Shaping a nanobody to a DUF7264 domain

How do you grip a surface that is oily and charged at once? This site, on a DUF7264 domain-containing protein from Mycobacteriales, sets aromatic rings on its strands beside acidic and basic side chains. A binder must cover the rings without stranding the charges away from water. Every structure and binding outcome here is predicted by computation, and none is measured.

The target: MGYPTWRGDAPTRDITIYKGEDIKISGQLSRVVRDTNGAIVRDSSGRPQREPWVPPEGTEMYFVAYHKDASPDTKIPVSLDEHKFSTHIETTVAATIGDGDEFWLYIKTPDTPNGNPTVISTGTVSRRDPHGVQL

The starting nanobody: QVQLVESGGGLVQAEGSLRLSCLVSGDTSNIVFMGWYRQAPGKQREFVARIDFRGNTLYADSVRGRFTISKDNSKKTLYLQMGSLQPEDTAVYYCRLAKLDSYWGQGTQVTVSS

Backbone model:
Amino acid sequence: MGYPTWRGDAPTRDITIYKGEDIKISGQLSRVVRDTNGAIVRDSSGRPQREPWVPPEGTEMYFVAYHKDASPDTKIPVSLDEHKFSTHIETTVAATIGDGDEFWLYIKTPDTPNGNPTVISTGTVSRRDPHGVQL
Amino acid sequence: QVQLVESGGGLVQAEGSLRLSCLVSGDTSNIVFMGWYRQAPGKQREFVARIDFRGNTLYADSVRGRFTISKDNSKKTLYLQMGSLQPEDTAVYYCRLAKLDSYWGQGTQVTVSS
Repeated sequence: MGYPTWRGDAPTRDITIYKGEDIKISGQLSRVVRDTNGAIVRDSSGRPQREPWVPPEGTEMYFVAYHKDASPDTKIPVSLDEHKFSTHIETTVAATIGDGDEFWLYIKTPDTPNGNPTVISTGTVSRRDPHGVQL
Repeated sequence: QVQLVESGGGLVQAEGSLRLSCLVSGDTSNIVFMGWYRQAPGKQREFVARIDFRGNTLYADSVRGRFTISKDNSKKTLYLQMGSLQPEDTAVYYCRLAKLDSYWGQGTQVTVSS
């Protein structure tokens, strides 16, 4: 990837949707530990240490599905409790998310007015229905 | 804020080729994908091709093998190379950029004459 301004280095994660099922997404926010000079603190294996990150008050998170066709994007708020996030997408909304749609899990802190939200995770949707299973 | 401007459309004979360009201005950070769509008179806008942040491409069945999507990050430009054009490819072609919201260009007309 020679273009970090397109997405940065957000983790990629594909999700599979089954007909008649809700979509549940949850996880935790973390950040790299840095010392008082801004240098990365590393464990005994040389890997960056990570710690839970509680974003500022007023932070918003979204799950956004970008449909393959030209229909409007599906944007769903994600609940945030300290460093933990979750969302539950009911089957009626989940049914509108199609095979090959791309999704984006996004966070926007209040200290970036006019700035774009930061991408936390992205991936492609695979849909597996009993009568229309994609191979 | 992002703006998209398409260019490169025109009149071309069947079996001909065109290359469409989409110039992106504004903040290009955190793009999920870019793509091309088209709308023929009296029809809904339909998917043509997309390229995501990893460089993965996806094509509509009707254009697979004839069209190629690509991007040039240094020029902030998305391309659609269209070959073996047929009259049914006649449409207004639109560029799409997905980041938090989707952004659309104004379109460029492609007309394929027999």

Numbering runs sequentially along each chain, with no antibody scheme. Mutations are always in the binder, and each design is built from, and compared with, the best design so far.

We begin with Ile31 to Glu, Phe53 to Leu and Arg54 to Tyr. Ile31 lies against the target's Trp6, Phe53 against its Met1, Arg7 and Thr122, and Arg54 hydrogen bonds to its Thr12. Does this hurt or help binding? It hurts badly, the prediction says, and no reliable pose emerges. With three contacts altered together, we cannot single out a cause.

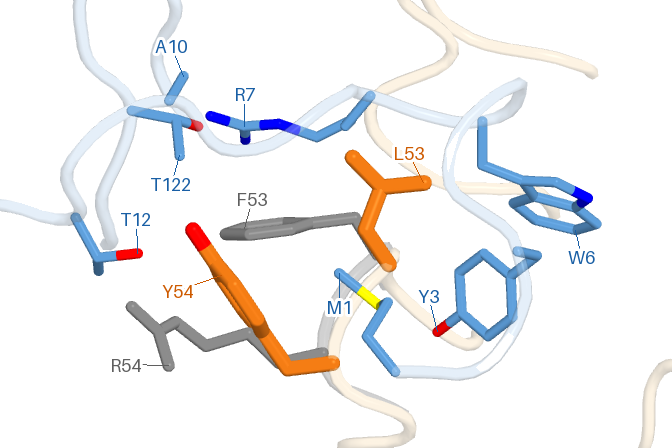
Arg54 to Tyr and Phe53 to Leu, laid onto the earlier pose near the target's Arg7, Thr12 and Thr122, with old side chains gray, new ones orange and target residues blue. Here and below, any dashes link polar atoms that lie close in one sampled model; a bond that most other predictions lack is treated as absent in the text.

Take Ile31 to Pro with Arg96 to Met. Ile31 shares a backbone hydrogen bond with the target's Trp6, while Arg96, in CDR3, bonds to the target's His67 backbone and pairs with its Asp73. Does this cost us anything? Yes, a great deal of predicted binding, and the pose becomes uncertain. Proline has no backbone NH and methionine no charge, so either could break a polar link.

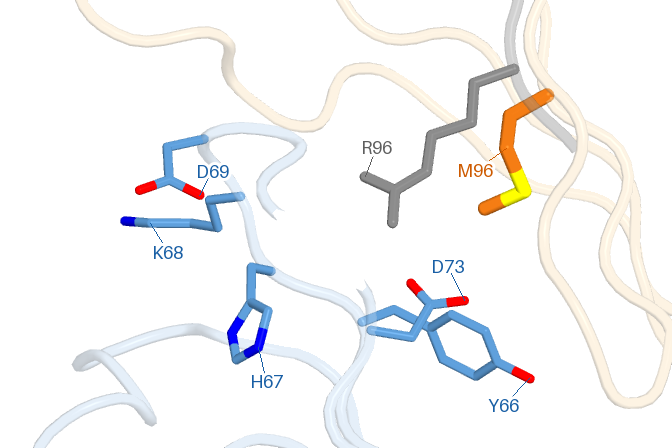
Arg96 to Met near the target's His67 and Asp73.

In CDR3, the Lys99 backbone bonds to the target's Tyr66, and Ser102 bonds to its Asp73 through both backbone and side chain. Do Lys99 to Ile and Ser102 to Tyr weaken the interaction? Yes, the modelled interaction weakens sharply, with no convincing placement. Tyrosine may be too long to hold Asp73 as serine does, though isoleucine could share the blame.

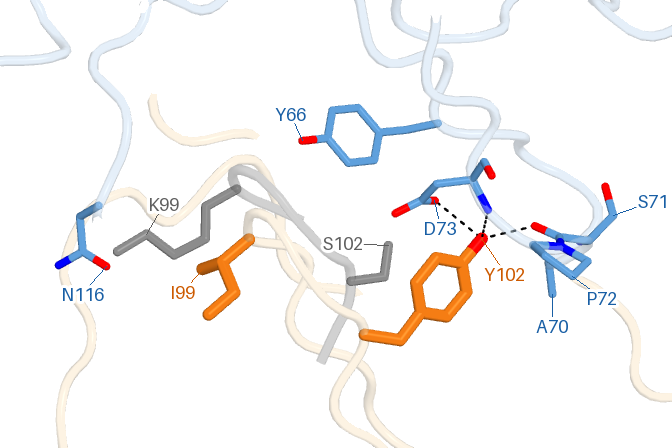
Ser102 to Tyr and Lys99 to Ile near the target's Tyr66 and Asp73.

Consider Ile31 to Phe, Met34 to Phe and Arg50 to Tyr. The first two touch the target's Trp6; Arg50, in CDR2, forms a salt bridge with its Glu102 and bonds to its Gly100 backbone. Do three new rings hurt or help? They hurt predicted binding severely, leaving no trustworthy complex. Crowding and the lost salt bridge are both plausible causes.

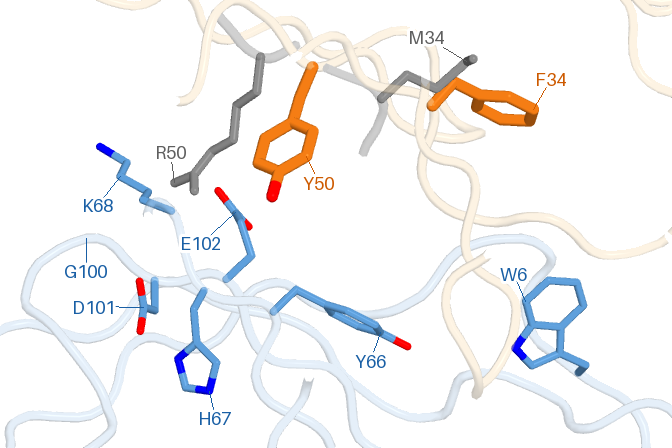
Arg50 to Tyr and Met34 to Phe near the target's Trp6, Gly100 and Glu102.

Within CDR1, Asp27 has no lasting contact with the target, whereas Ile31 rests on the target's Trp6. Is there a cost to Asp27 to Tyr with Ile31 to Met? Yes, some binding is expected to go, and the pose is unresolved. Methionine is oily like isoleucine, so the contacts offer little explanation.

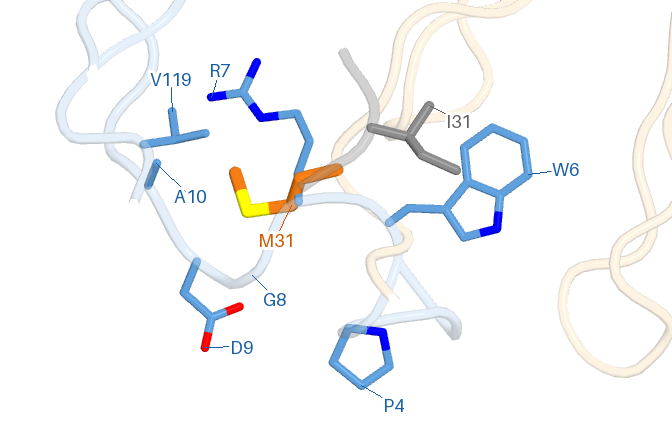
Ile31 to Met, laid onto the earlier pose near the target's Trp6 and Val119.

Now try Val32 to Ala and Leu100 to Phe. Val32 touches the target's Tyr66, Glu102 and Trp104; Leu100 touches its Tyr106 and Pro117 and makes a backbone bond to its Tyr66. Does the interaction weaken? No, in the model it is essentially unaffected, and we keep the starting design. The pose shifts, with Ala32 retaining only the target's Trp104 and Phe100 spreading onto its Tyr62, Val64 and Lys75. Losses elsewhere, including the bond from binder Tyr37 to the target's Lys68 backbone, may cancel that gain.

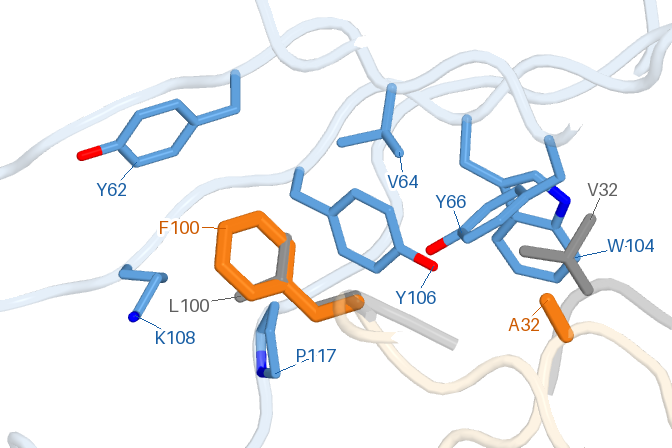
Leu100 to Phe and Val32 to Ala near the target's Tyr62, Trp104 and Tyr106.

Val32 and Ala98 both sit against the target's Tyr66. Will Val32 to Leu with Ala98 to Leu hurt or help? The pair is predicted to hurt greatly, and no dependable pose is found. There may be too little room around that ring for two larger side chains.

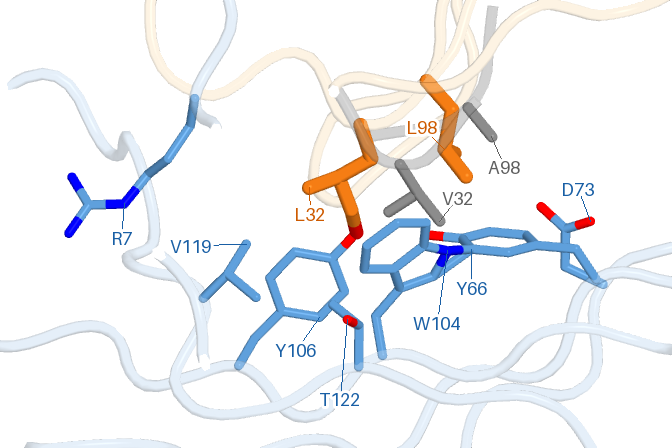
Val32 to Leu and Ala98 to Leu near the target's Tyr66 and Trp104.

Pair Leu100 to Phe with Ser102 to Asn, changing the residues that meet the target's Tyr106 and Pro117 and its Asp73, respectively. Do we pay for it? Yes, computed binding falls. Phe100 again spreads widely but lacks the backbone bond to the target's Tyr66, and Asn102 holds the target's Asp73 by its side chain alone. Broader packing apparently does not make up for lost backbone bonds.

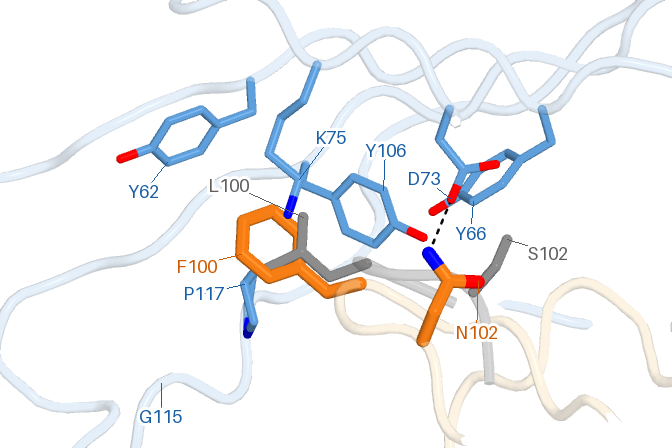
Leu100 to Phe and Ser102 to Asn near the target's Tyr66, Asp73 and Tyr106.

Phe33 lies on the target's Tyr66 and Glu102, and binder Asp52 sits near that same glutamate, like charge to like. Do Phe33 to Asn and Asp52 to Ile loosen the interaction? Yes, the prediction is much weaker, without a settled pose. Any relief from repulsion may be outweighed by losing the hydrophobic cover on Tyr66.

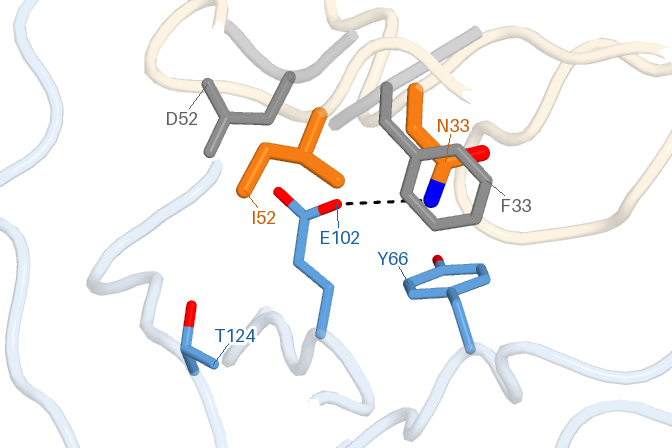
Phe33 to Asn and Asp52 to Ile near the target's Tyr66 and Glu102.

Combine Val32 to Ala with Leu100 to Pro. Recall that Val32 meets the target's Tyr66, Glu102 and Trp104, and Leu100 its Tyr66, Tyr106 and Pro117. Does this hurt or help? It helps predicted binding, and both mutations carry forward in the best design so far. In a shifted pose, Ala32 touches the target's Trp104 and Tyr106, while Pro100 nestles against its Tyr62, Tyr106 and Pro117 and keeps the backbone bond to Tyr66. Ala32 with Phe100 was neutral, so proline makes the difference here, perhaps by stiffening CDR3 while fitting snugly among rings.

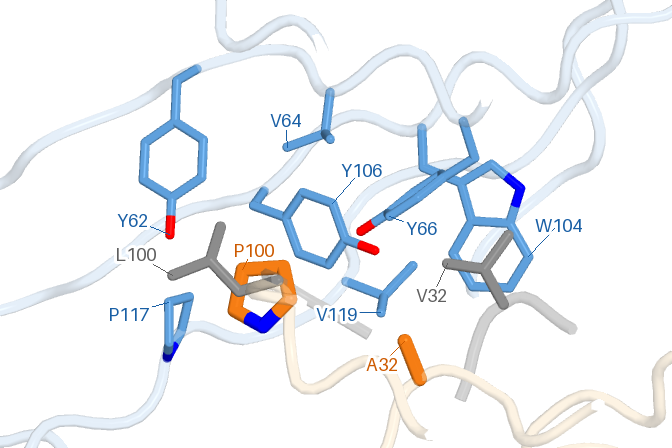
Leu100 to Pro and Val32 to Ala near the target's Tyr62, Trp104, Tyr106 and Pro117.

In this pose Phe33 rests on the target's Tyr66 and Trp104, and Lys99 only grazes its Asn116 and Pro117. Do Phe33 to Leu and Lys99 to Phe cost us anything? No, modelled binding rises, and we keep both. The pose moves again: Leu33 adds the target's Glu102 to the two rings, and Phe99 lies on its Tyr106, Asn116 and Val119. Binder Tyr37 now bonds to the target's His67 and Lys68 backbone, though CDR1 gives up some contacts. A ring probably suits this largely hydrophobic patch better than lysine, but the two mutations share the credit.

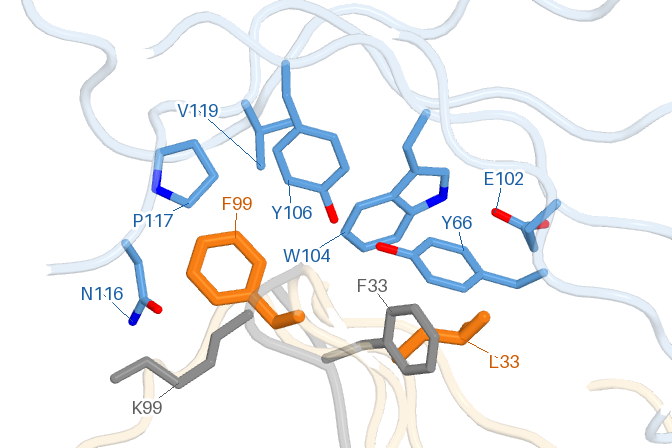
Phe33 to Leu and Lys99 to Phe near the target's Tyr66, Trp104, Tyr106 and Val119.

Ile31 now touches the target's Trp104 and Val119, and Ser102 still holds its Asp73. Do Ile31 to Val and Ser102 to Ala weaken the interaction? Yes, drastically in the prediction, which finds no firm pose. Alanine lacks the hydroxyl that bonds to Asp73, a possible cause, although valine also trims a contact.

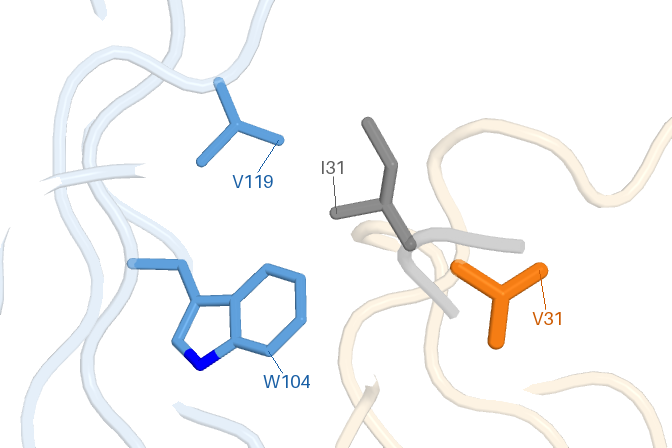
Ile31 to Val, laid onto the earlier pose near the target's Trp104 and Val119.

Arg50 engages the target's Gly100 and Glu102, while Phe99 covers its Tyr106, Asn116 and Val119. Do Arg50 to Lys and Phe99 to Leu hurt or help? They hurt computed binding heavily, and the placement is unreliable. Charge and oiliness are preserved, so shape may matter: lysine lacks arginine's broad hydrogen-bonding head, and leucine lacks a flat ring.

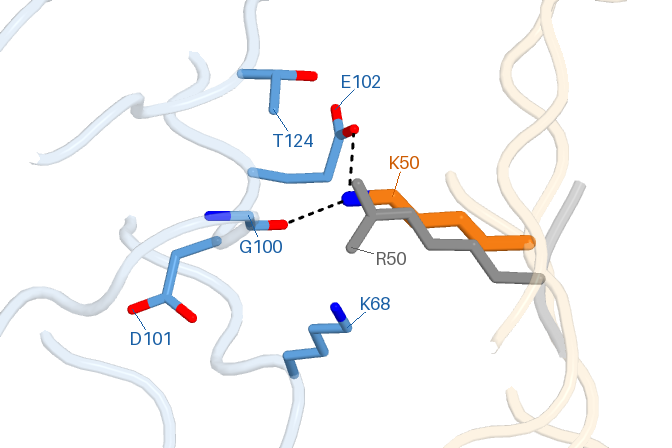
Arg50 to Lys near the target's Gly100 and Glu102.

Suppose we make Leu33 to Phe and Arg54 to Tyr. Leu33 fits against the target's Tyr66, Glu102 and Trp104, and Arg54 bonds to its Thr12, Thr122 and Ala10 backbone. Is binding lost? Yes, a large loss is predicted, with no credible pose. Phe33 was accommodated earlier, which casts suspicion on tyrosine's inability to replace arginine's bonds, though the pose has since changed.

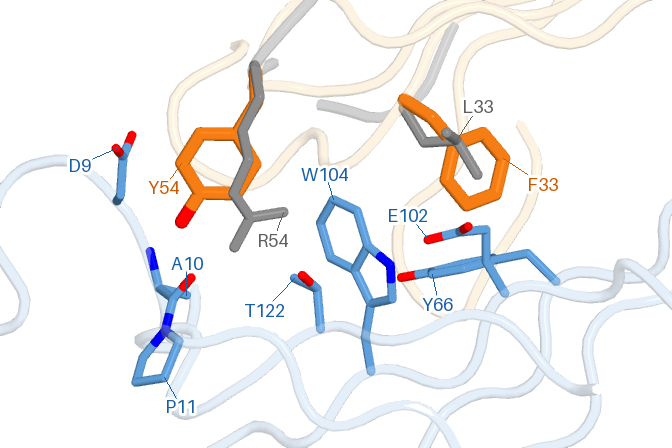
Arg54 to Tyr and Leu33 to Phe, laid onto the earlier pose near the target's Ala10, Tyr66, Trp104 and Thr122.

What of Leu33 to Gly with Leu58 to Asp? Leu33 covers the target's Tyr66 and Trp104, whereas Leu58 just brushes its Lys68 and Gly100. Does the interaction weaken? Yes, it is expected to weaken greatly, and no clear pose survives. Glycine would leave a gap over the rings, probably the larger disturbance.

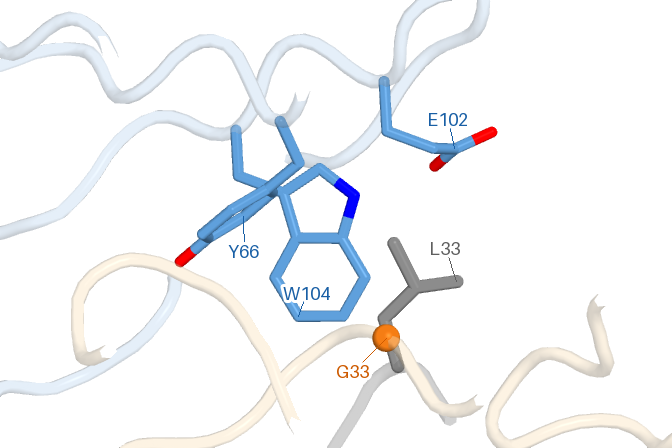
Leu33 to Gly, laid onto the earlier pose near the target's Tyr66, Glu102 and Trp104.

Take Leu33 to Asn, Arg50 to Tyr and Ala98 to Tyr. Leu33 and Ala98 both touch the target's Tyr66, and Arg50 pairs with its Glu102. Do they hurt or help? They hurt severely in the model, which cannot place the binder with confidence. Lost hydrophobic packing, a lost charge pair and added bulk could each contribute.

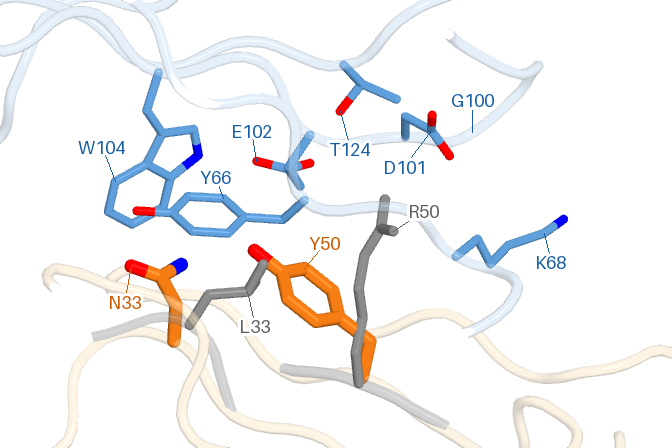
Arg50 to Tyr and Leu33 to Asn, laid onto the earlier pose near the target's Tyr66, Glu102 and Trp104.

Phe53 leans on the target's Trp104, and Arg96 links to its His67 and Asp73. Do Phe53 to Tyr and Arg96 to Val carry a cost? Yes, predicted binding drops steeply and the pose is in doubt. Valine, like methionine before it, cannot make the salt bridge, though tyrosine's added hydroxyl may also matter.

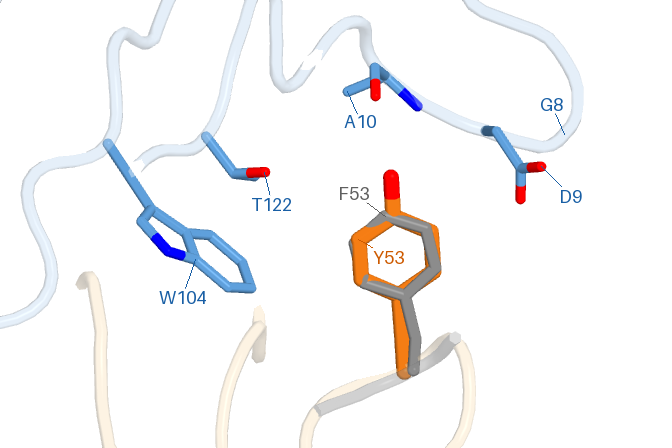
Phe53 to Tyr, laid onto the earlier pose near the target's Trp104 and Thr122.

Consider Asn30 to Ser, Ile31 to Glu and Leu58 to Asp. Asn30 has no persistent contact, Ile31 touches the target's Trp104 and Val119, and Leu58 skims its Lys68 and Gly100. Does the interaction weaken? No, it is predicted to tighten, and all three are kept. Ser30 stays free, Glu31 retains only Val119, and Asp58 forms a salt bridge with the target's Lys68. That bridge is the likeliest gain, even with binder Arg50 now near the same lysine, but no design isolates it. Glu31 and Asp58 each appeared in a much poorer design, so a mutation's company matters.

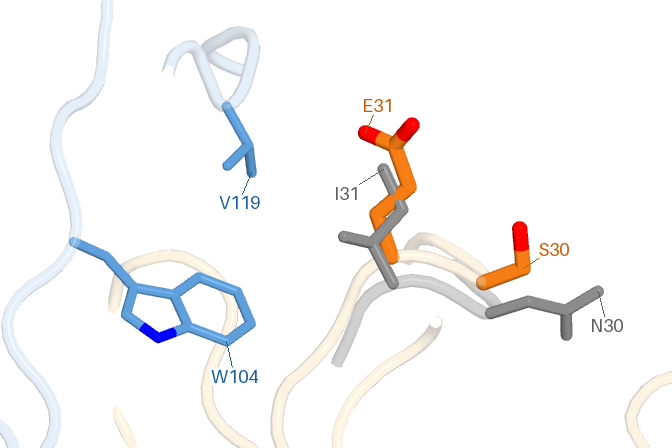
Ile31 to Glu and Asn30 to Ser near the target's Trp104 and Val119.

This is the best design overall, with a confidently modelled interface and far better predicted binding than the start: QVQLVESGGGLVQAEGSLRLSCLVSGDTSSEALMGWYRQAPGKQREFVARIDFRGNTDYADSVRGRFTISKDNSKKTLYLQMGSLQPEDTAVYYCRLAFPDSYWGQGTQVTVSS

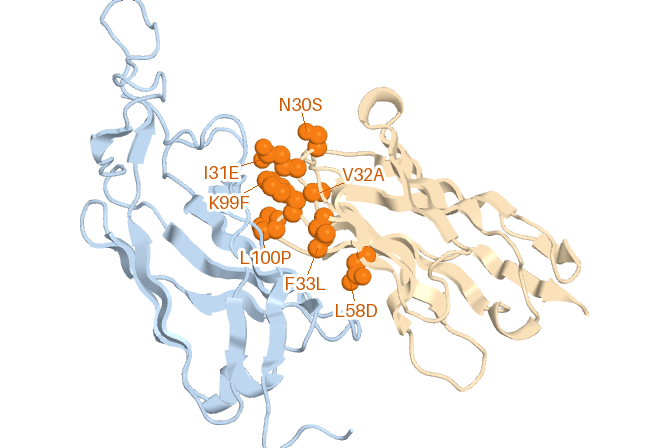
The whole final complex, with the target pale blue, the binder pale orange and side chains that differ from the start as orange spheres.

So what does this target want? On its aromatic face, the predictions favor well-fitted hydrophobic side chains: Leu33 over the target's Tyr66 and Trp104, Phe53 by its Trp104, Phe99 on its Tyr106 and Val119, and Pro100 against its Tyr62 and Pro117, with small alanines at binder positions 32 and 98.

Around that face they favor matched polar partners: Arg50 for the target's Glu102, Arg54 for its Thr12 and Thr122, Arg96 and Ser102 for its Asp73, and Asp58 for its Lys68. Framework Tyr37 holds the target's His67 and Lys68 backbone.

They disfavor replacing those arginines or Ser102, putting glycine or asparagine at binder position 33, and adding bulk at 32 and 98. Since mutations always came in groups, these warnings remain inferences.